The target was an anti-sigma factor antagonist from Cyanobacteriota.

Target sequence: MSSAIKVIQPSGILDGNQAGQFRQEIAEAVQGGSEVIIVDFQNVTFMDSSGLGALVLSLKTVRSAGGKLLICSINDQIKMLFELTDMERVFEIFDNREELEQKILES

Starting nanobody, numbered sequentially along the chain rather than by an antibody scheme: EVQLVESGGGLVQPGGSLTLSCAASGFTFSDYSMAWYRQAPGKKRELVAFIFTDGSTYYMDSVKGRFTISRDNAKNSVYLQMNSLRAEDTAVYYCAAYTPGGNLLSWGQGTLVTVSS

Predicted starting complex, target first:
Amino acid sequence: MSSAIKVIQPSGILDGNQAGQFRQEIAEAVQGGSEVIIVDFQNVTFMDSSGLGALVLSLKTVRSAGGKLLICSINDQIKMLFELTDMERVFEIFDNREELEQKILES
Amino acid sequence: EVQLVESGGGLVQPGGSLTLSCAASGFTFSDYSMAWYRQAPGKKRELVAFIFTDGSTYYMDSVKGRFTISRDNAKNSVYLQMNSLRAEDTAVYYCAAYTPGGNLLSWGQGTLVTVSS
């Protein structure tokens, strides 16, 4: 039986104002039984350090529940934020949702 | 050819002010978000301020209330008004252009700001 998968697709700006809602969505997905959570950044145009902090806390929440958090479709502004903070080593990041879904099917 | 050319850097005393300018050419300026980054010696580059196509803005915490980013679409220019300057603001300041989706179009070559007695 395949793992329960939840796609969360934030939009616009992921900053301090959006951090709480984002974390709540992750917590609800975990509480609802999701084992793999995909955060699809296709519609996120900008992320600041507060948004990154929310993403790190969400990773910890998902891992504490035994799940996996996967990321796809980050833009260049977000990629630079990851590179300048060395966060590309912390997250499993895919170019797009199709690549990520192929990886899940192989496991 | 896409070009971003920064100007306005220089030597200023603590508490002083400077205005940086970035002149853009080679693209439809009003369709792009604009950013100022800075890089101090020995430090990683960091985002200072960001202005979206609709005029909304974001600032890093350490510059809030002191710096103002603005744009003038008629002059194809973005500005950074820097007030109450501190020694830690010393850096090379870079202008960058982003598509509405957040993908980088180009960087400028930078302008040096030195805050020193």
């Amino acid at each position: 039986m395949s793992s329960a998968i939840k796609v969360i697709q934030p939009s616009g700006i992921l900053d301090g104002n959006q951090a709480g809602q984002f974390r709540q969505e992750i917590a609800e997905a975990v509480q609802g039984g999701s084992e793999v959570i995909i955060v699809d950044f296709q519609n996120v145009t900008f992320m600041d350090s507060s948004g990154l902090g929310a993403l790190v806390l969400s990773l910890k929440t998902v891992r504490s529940a035994g799940g996996k958090l996967l990321i796809c479709s980050i833009n260049d502004q977000i990629k630079m934020l990851f590179e300048l903070t060395d966060m590309e080593r912390v997250f499993e990041i895919f170019d797009n949702r199709e690549e990520l879904e192929q990886k899940i099917l192989e496991s | 050819e896409v070009q971003l050319v920064e100007s306005g850097g220089g030597l200023v005393q603590p508490g002083g002010s400077l205005t940086l300018s970035c002149a853009a050419s080679g693209f439809t300026f009003s369709d792009y978000s604009m950013a100022w980054y800075r890089q101090a010696p020995g430090k990683k580059r960091e985002l200072v301020a960001f202005i979206f196509t609709d005029g909304s803005t974001y600032y890093m915490d350490s510059v809030k209330g002191r710096f103002t980013i603005s744009r003038d679409n008629a002059k194809n220019s973005v500005y950074l008004q820097m007030n109450s300057l501190r020694a830690e603001d010393t850096a090379v300041y870079y202008c960058a252009a982003y598509t509405p989706g957040g993908n980088l179009l180009s960087w400028g070559q930078g302008t040096l700001v030195t805050v020193s007695s």

Every structure and binding outcome here was computed, and none was measured.

## Design 1: Y58F

For Y58F, the predicted consequence was a large loss in binding. In the starting nanobody, our first parent sequence, Y58 in CDR2 lay against target residues I13, D15 and F46 and hydrogen-bonded to D15. Phenylalanine kept the ring but removed the hydroxyl, and the variant could not be placed reliably on the target. I took that to suggest that the polar tip mattered, and Y58 stayed.

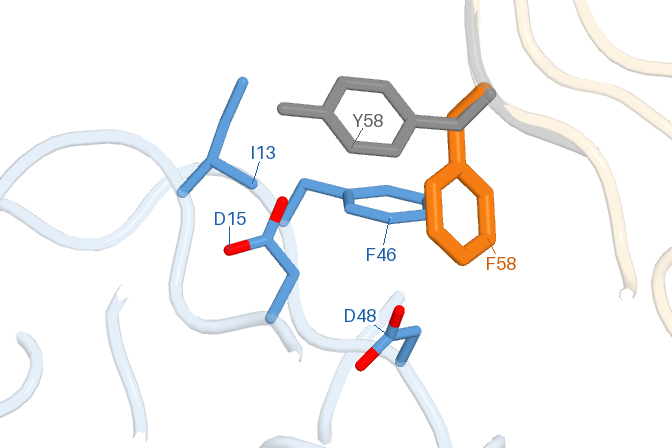
Y58F overlaid on the parent's pose, with the old side chain in gray, the new one in orange, and target residues I13, D15, F46 and D48 in blue. Here and below, any dashes link polar atoms that lie close in one sampled model; only those that persist from model to model count as bonds in the text.

## Design 2: F52Y

The bottom line on F52Y was poorer predicted binding than the parent sequence. F52, also in CDR2, had rested on the target's I13 and F46, and with tyrosine the binding geometry became uncertain. Those target side chains are hydrophobic, so an added hydroxyl may have had to shed water without finding a partner.

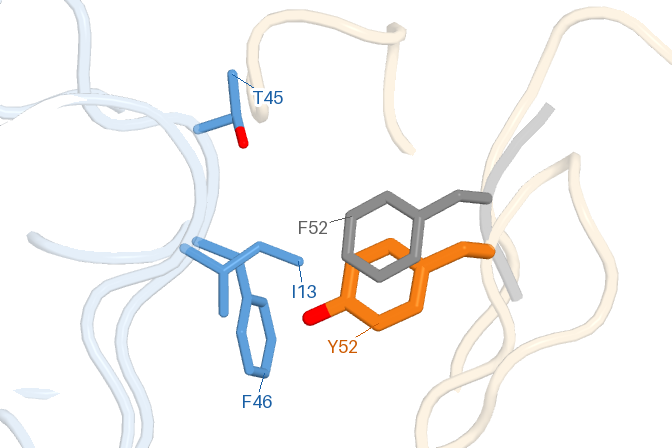
F52Y beside target residues I13, T45 and F46.

## Design 3: Y98R

My read on Y98R was a large loss in predicted affinity. Here we moved to CDR3, where Y98 had leaned against Q77 in a target helix. Arginine replaced a broad ring with a flexible, charged chain, and no convincing complex emerged. Perhaps this helical surface needed the flat face of the ring.

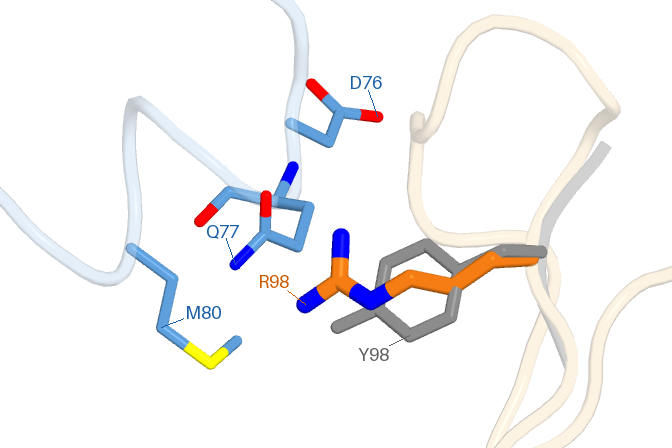
Y98R overlaid on the parent's pose, with target residues D76, Q77 and M80.

## Design 4: Y98S

In mutant Y98S, modelled target binding was greatly diminished. Serine offered a hydroxyl, as tyrosine had, but was probably too short to replace the ring against the target's Q77. With no dependable bound structure, that remained an inference. The parent sequence was still the starting nanobody.

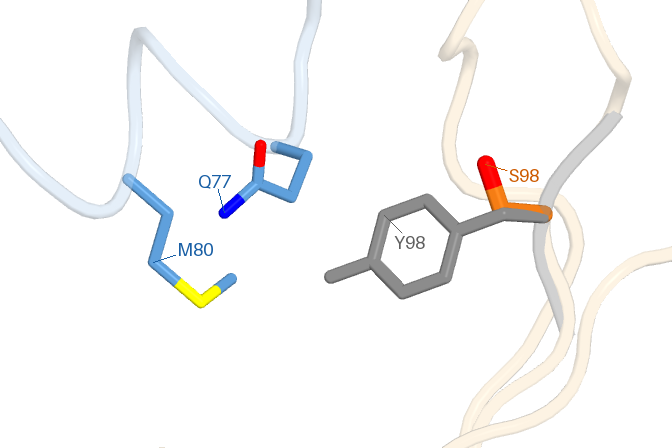
Y98S overlaid on the parent's pose, with target residues Q77 and M80.

## Design 5: P100T

Following P100T, the target was predicted to be bound better than by the parent sequence. Proline at this CDR3 position had only grazed the target's T45, and threonine did the same, so the contacts did not explain the gain. Releasing proline's constraint on the backbone may have let the loop settle more comfortably. P100T was carried forward.

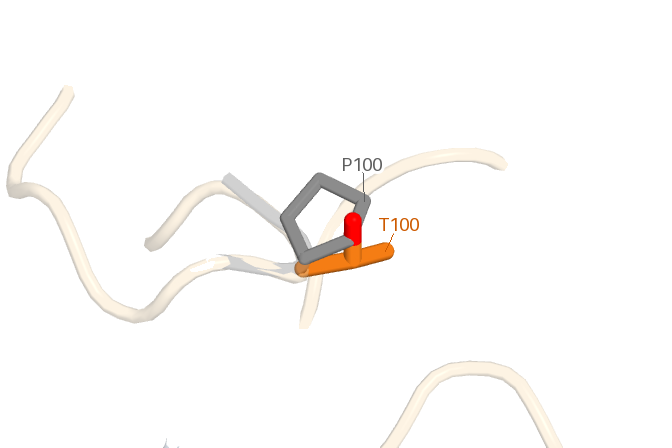
P100T, with no target residue close enough to be drawn.

## Design 6: Y98F

For Y98F, the computed effect on complex formation was a gain. The binder's tyrosine had contacted the target's Q77; phenylalanine kept that contact and also engaged M80. Methionine's nonpolar, sulfur-containing side chain is a good partner for an aromatic ring, and removing the hydroxyl plausibly improved the match. The parent sequence now carried Y98F and P100T.

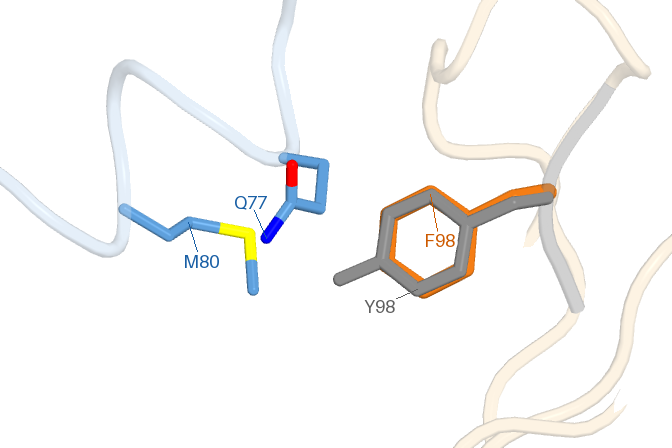
Y98F beside target residues Q77 and M80.

## Design 7: G102Y

The bottom line on G102Y was much poorer predicted binding. G102 in CDR3 had hydrogen-bonded through its backbone to the backbone of target residues D76 and Q77. Such pairing brings the chains very close, and a tyrosine ring may have been hard to accommodate. The variant had no well-defined position on the target and was dropped.

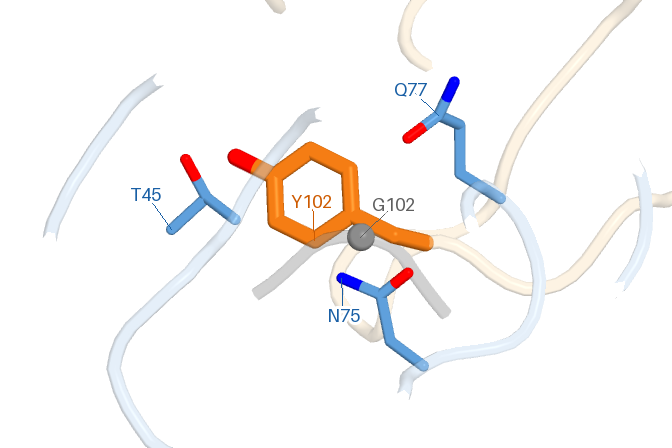
G102Y beside target residues T45, N75 and Q77.

## Design 8: L104K

I read L104K as a large loss in expected affinity. L104 in CDR3 had nestled against the target's D76 and made a backbone hydrogen bond to it. Lysine kept that bond, but its packing shifted to the target's M80. You might have expected a salt bridge to the aspartate, yet none appeared. Leucine's compact nonpolar shape seemed more useful here than a positive charge.

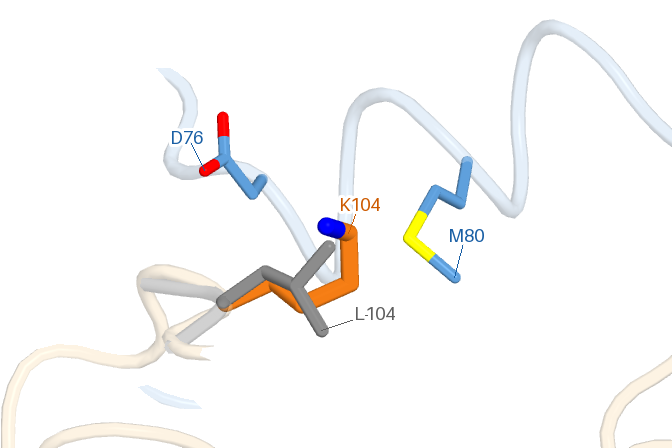
L104K beside target residues D76 and M80.

## Design 9: F52Y

In mutant F52Y, this time made alongside Y98F and P100T, predicted binding was sharply diminished. The parent's F52 still sat on target residues I13 and F46, while tyrosine again left the complex unresolved. The CDR3 mutations had apparently done nothing to make a hydroxyl welcome at this hydrophobic patch.

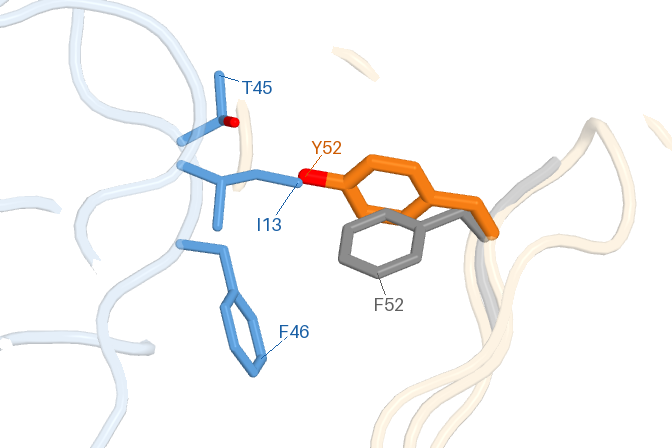
F52Y overlaid on the parent's pose, with target residues I13, T45 and F46.

## Design 10: G102A

Following G102A, the target was expected to be bound far worse than by the parent sequence. Alanine added only a methyl group, yet there was no longer a trustworthy model of the backbone pairing with target residues D76 and Q77. Even a small nonpolar group may have disturbed that approach, or the loop's preferred shape. Glycine stayed.

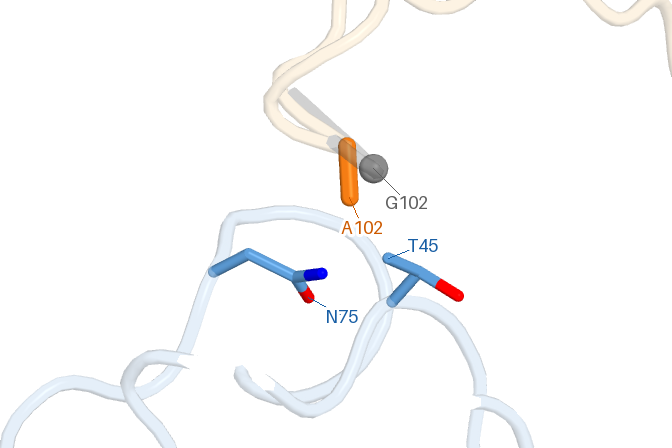
G102A overlaid on the parent's pose, with target residues T45 and N75.

## Design 11: F50D

The modelled consequence of F50D was a large loss in binding. F50 in CDR2 had met the target's F46, ring against ring, whereas the aspartate variant found no clear way to sit on the target. A short, charged side chain probably both gave up that packing and put a strongly hydrated group beside an oily surface.

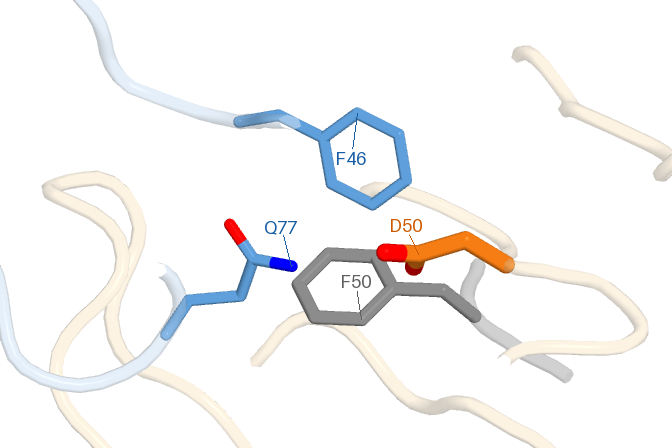
F50D beside target residues F46 and Q77.

## Design 12: N103R

N103R came down to much poorer computed binding. N103 in CDR3 had fitted against the target's D76 and hydrogen-bonded to its backbone. Arginine lost the bond and merely brushed that aspartate. Its charge was complementary, but the short amide of asparagine seemed to have the reach and geometry this spot needed.

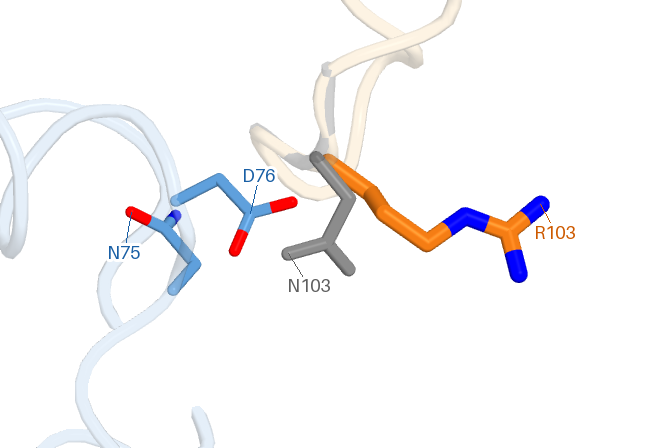
N103R beside target residues N75 and D76.

## Design 13: G102D

My read on G102D was a steep fall in predicted affinity. Where glycine had paired with the backbone of target residues D76 and Q77, aspartate gave no credible bound arrangement. Bringing a carboxylate close to backbone carbonyls and the acidic D76 could have been costly, although I could not separate charge from shape.

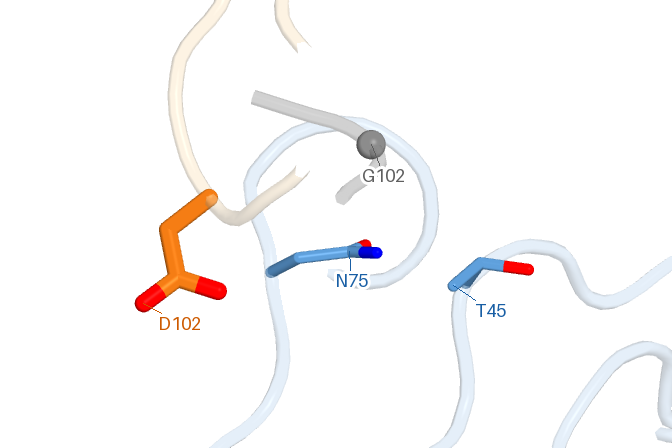
G102D overlaid on the parent's pose, with target residues T45 and N75.

## Design 14: F98N

With mutant F98N, computed binding was greatly diminished. The binder's F98 had covered target residues Q77 and M80, but asparagine made no lasting contact. The effect spread along CDR3: N103 picked up packing against the target's N75, while G102 lost its backbone bond to the target's D76. Together with the arginine and serine results, this suggested that a ring at 98 supplied packing and helped position the loop.

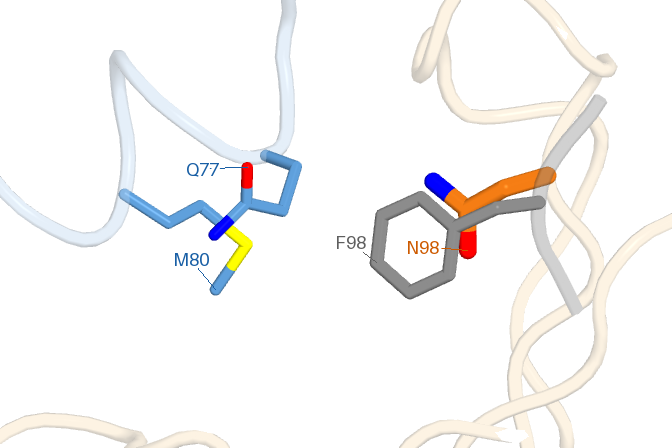
F98N beside target residues Q77 and M80.

## Design 15: G102L

After G102L, the nanobody was predicted to hold the target far less well than the parent sequence did. No reliable complex was obtained. Leucine's branched, nonpolar side chain may have obstructed the close backbone approach that glycine had made to target residues D76 and Q77. The parent sequence still carried only Y98F and P100T.

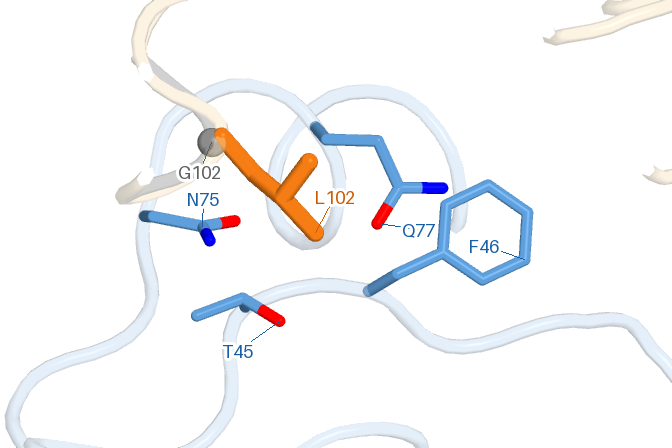
G102L overlaid on the parent's pose, with target residues T45, F46, N75 and Q77.

## Design 16: G101Q

For G101Q, the predicted consequence was a gain in binding. Glycine and glutamine at this CDR3 position both made a backbone hydrogen bond to the target's N75, so no new contact accounted for it. One possibility was that replacing glycine made the loop less floppy and cheaper to order on binding. G101Q joined the parent sequence.

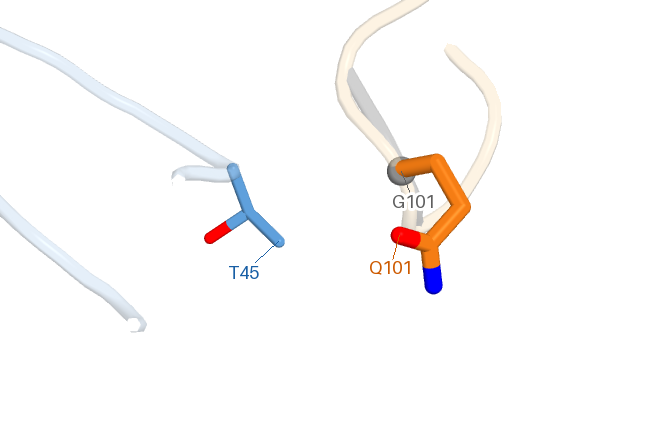
G101Q beside target residue T45.

## Design 17: F52L

The bottom line on F52L was much weaker modelled binding. Phenylalanine had spanned the target's I13 and F46, whereas leucine only skimmed I13. Elsewhere, the binder's L47 lost contact with the target's F46, and its G102 lost the backbone bond to the target's D76. Hydrophobicity alone seemed insufficient; the ring's size and flatness may have helped seat the whole nanobody.

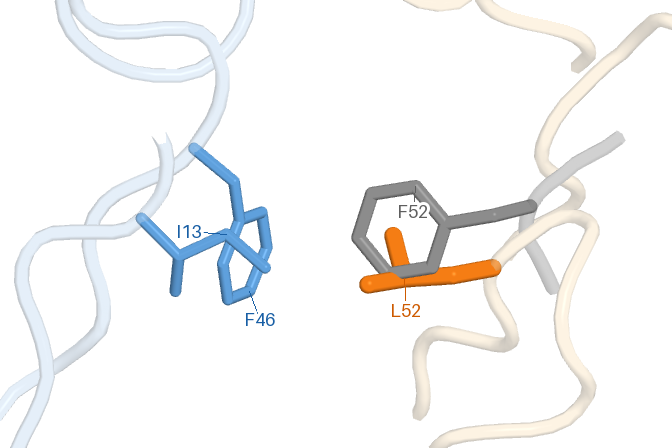
F52L beside target residues I13 and F46.

## Design 18: G102S

My read on G102S was probably no real difference in predicted affinity. Serine preserved the backbone bonds to target residues D76 and Q77 and added a hydrogen bond to the backbone of the target's T45. That bond may have repaid the cost of fitting in a side chain, as alanine's methyl could not. However, only serine was tried with Q101 next door, so the comparison was imperfect. The parent sequence kept glycine.

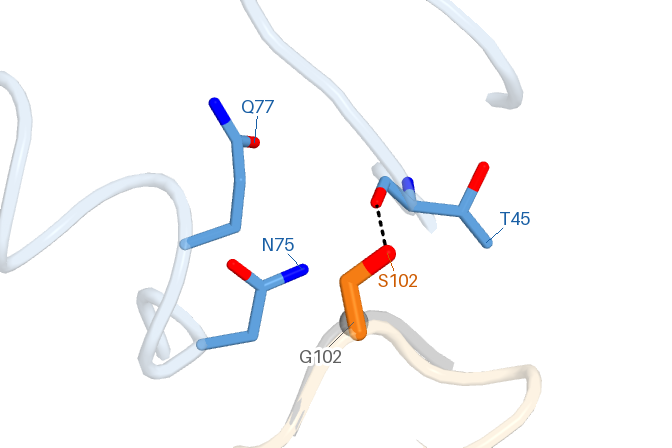
G102S beside target residues T45, N75 and Q77.

## What the predictions favored

The best design in the series combined Y98F, P100T and G101Q. It was predicted to bind far better than the start, with a confidently modelled interface.

Final sequence: EVQLVESGGGLVQPGGSLTLSCAASGFTFSDYSMAWYRQAPGKKRELVAFIFTDGSTYYMDSVKGRFTISRDNAKNSVYLQMNSLRAEDTAVYYCAAFTTQGNLLSWGQGTLVTVSS

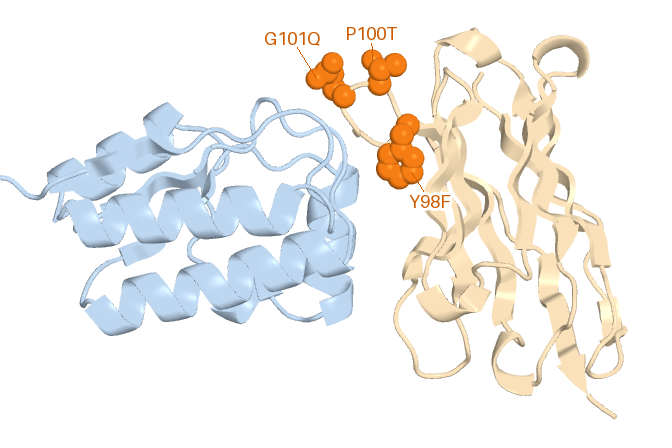
The whole final complex, with the target in pale blue, the binder in pale orange, and side chains that differ from the start as orange spheres.

So what did this target want? Around its loop residues I13 and F46, the predictions favored an aromatic CDR2: phenylalanine at 50 and 52, and tyrosine at 58. In the final model, Y58 lay against the target's F46 and D48 without its earlier bond to D15, so the role of its hydroxyl remained open.

At the target's helical Q77 and M80, they favored phenylalanine at binder position 98. The framework contributed too, though it was never varied: Y37 and W107 met the target's M80, L47 met its F46, K44 and E46 met its L84, and K44 also formed a salt bridge with its D86 and a hydrogen bond to the backbone of its E83.

Along target residues N75 to Q77, the predictions favored a closely hydrogen-bonded CDR3, with glycine or serine at 102, a short amide at 103 and leucine at 104, helped perhaps indirectly by T100 and Q101. They argued against aspartate at 50, tyrosine or leucine at 52, removing the hydroxyl at 58, losing the ring at 98, nonpolar, bulky or acidic side chains at 102, and trading a close fit at 103 or 104 for a long, positively charged side chain.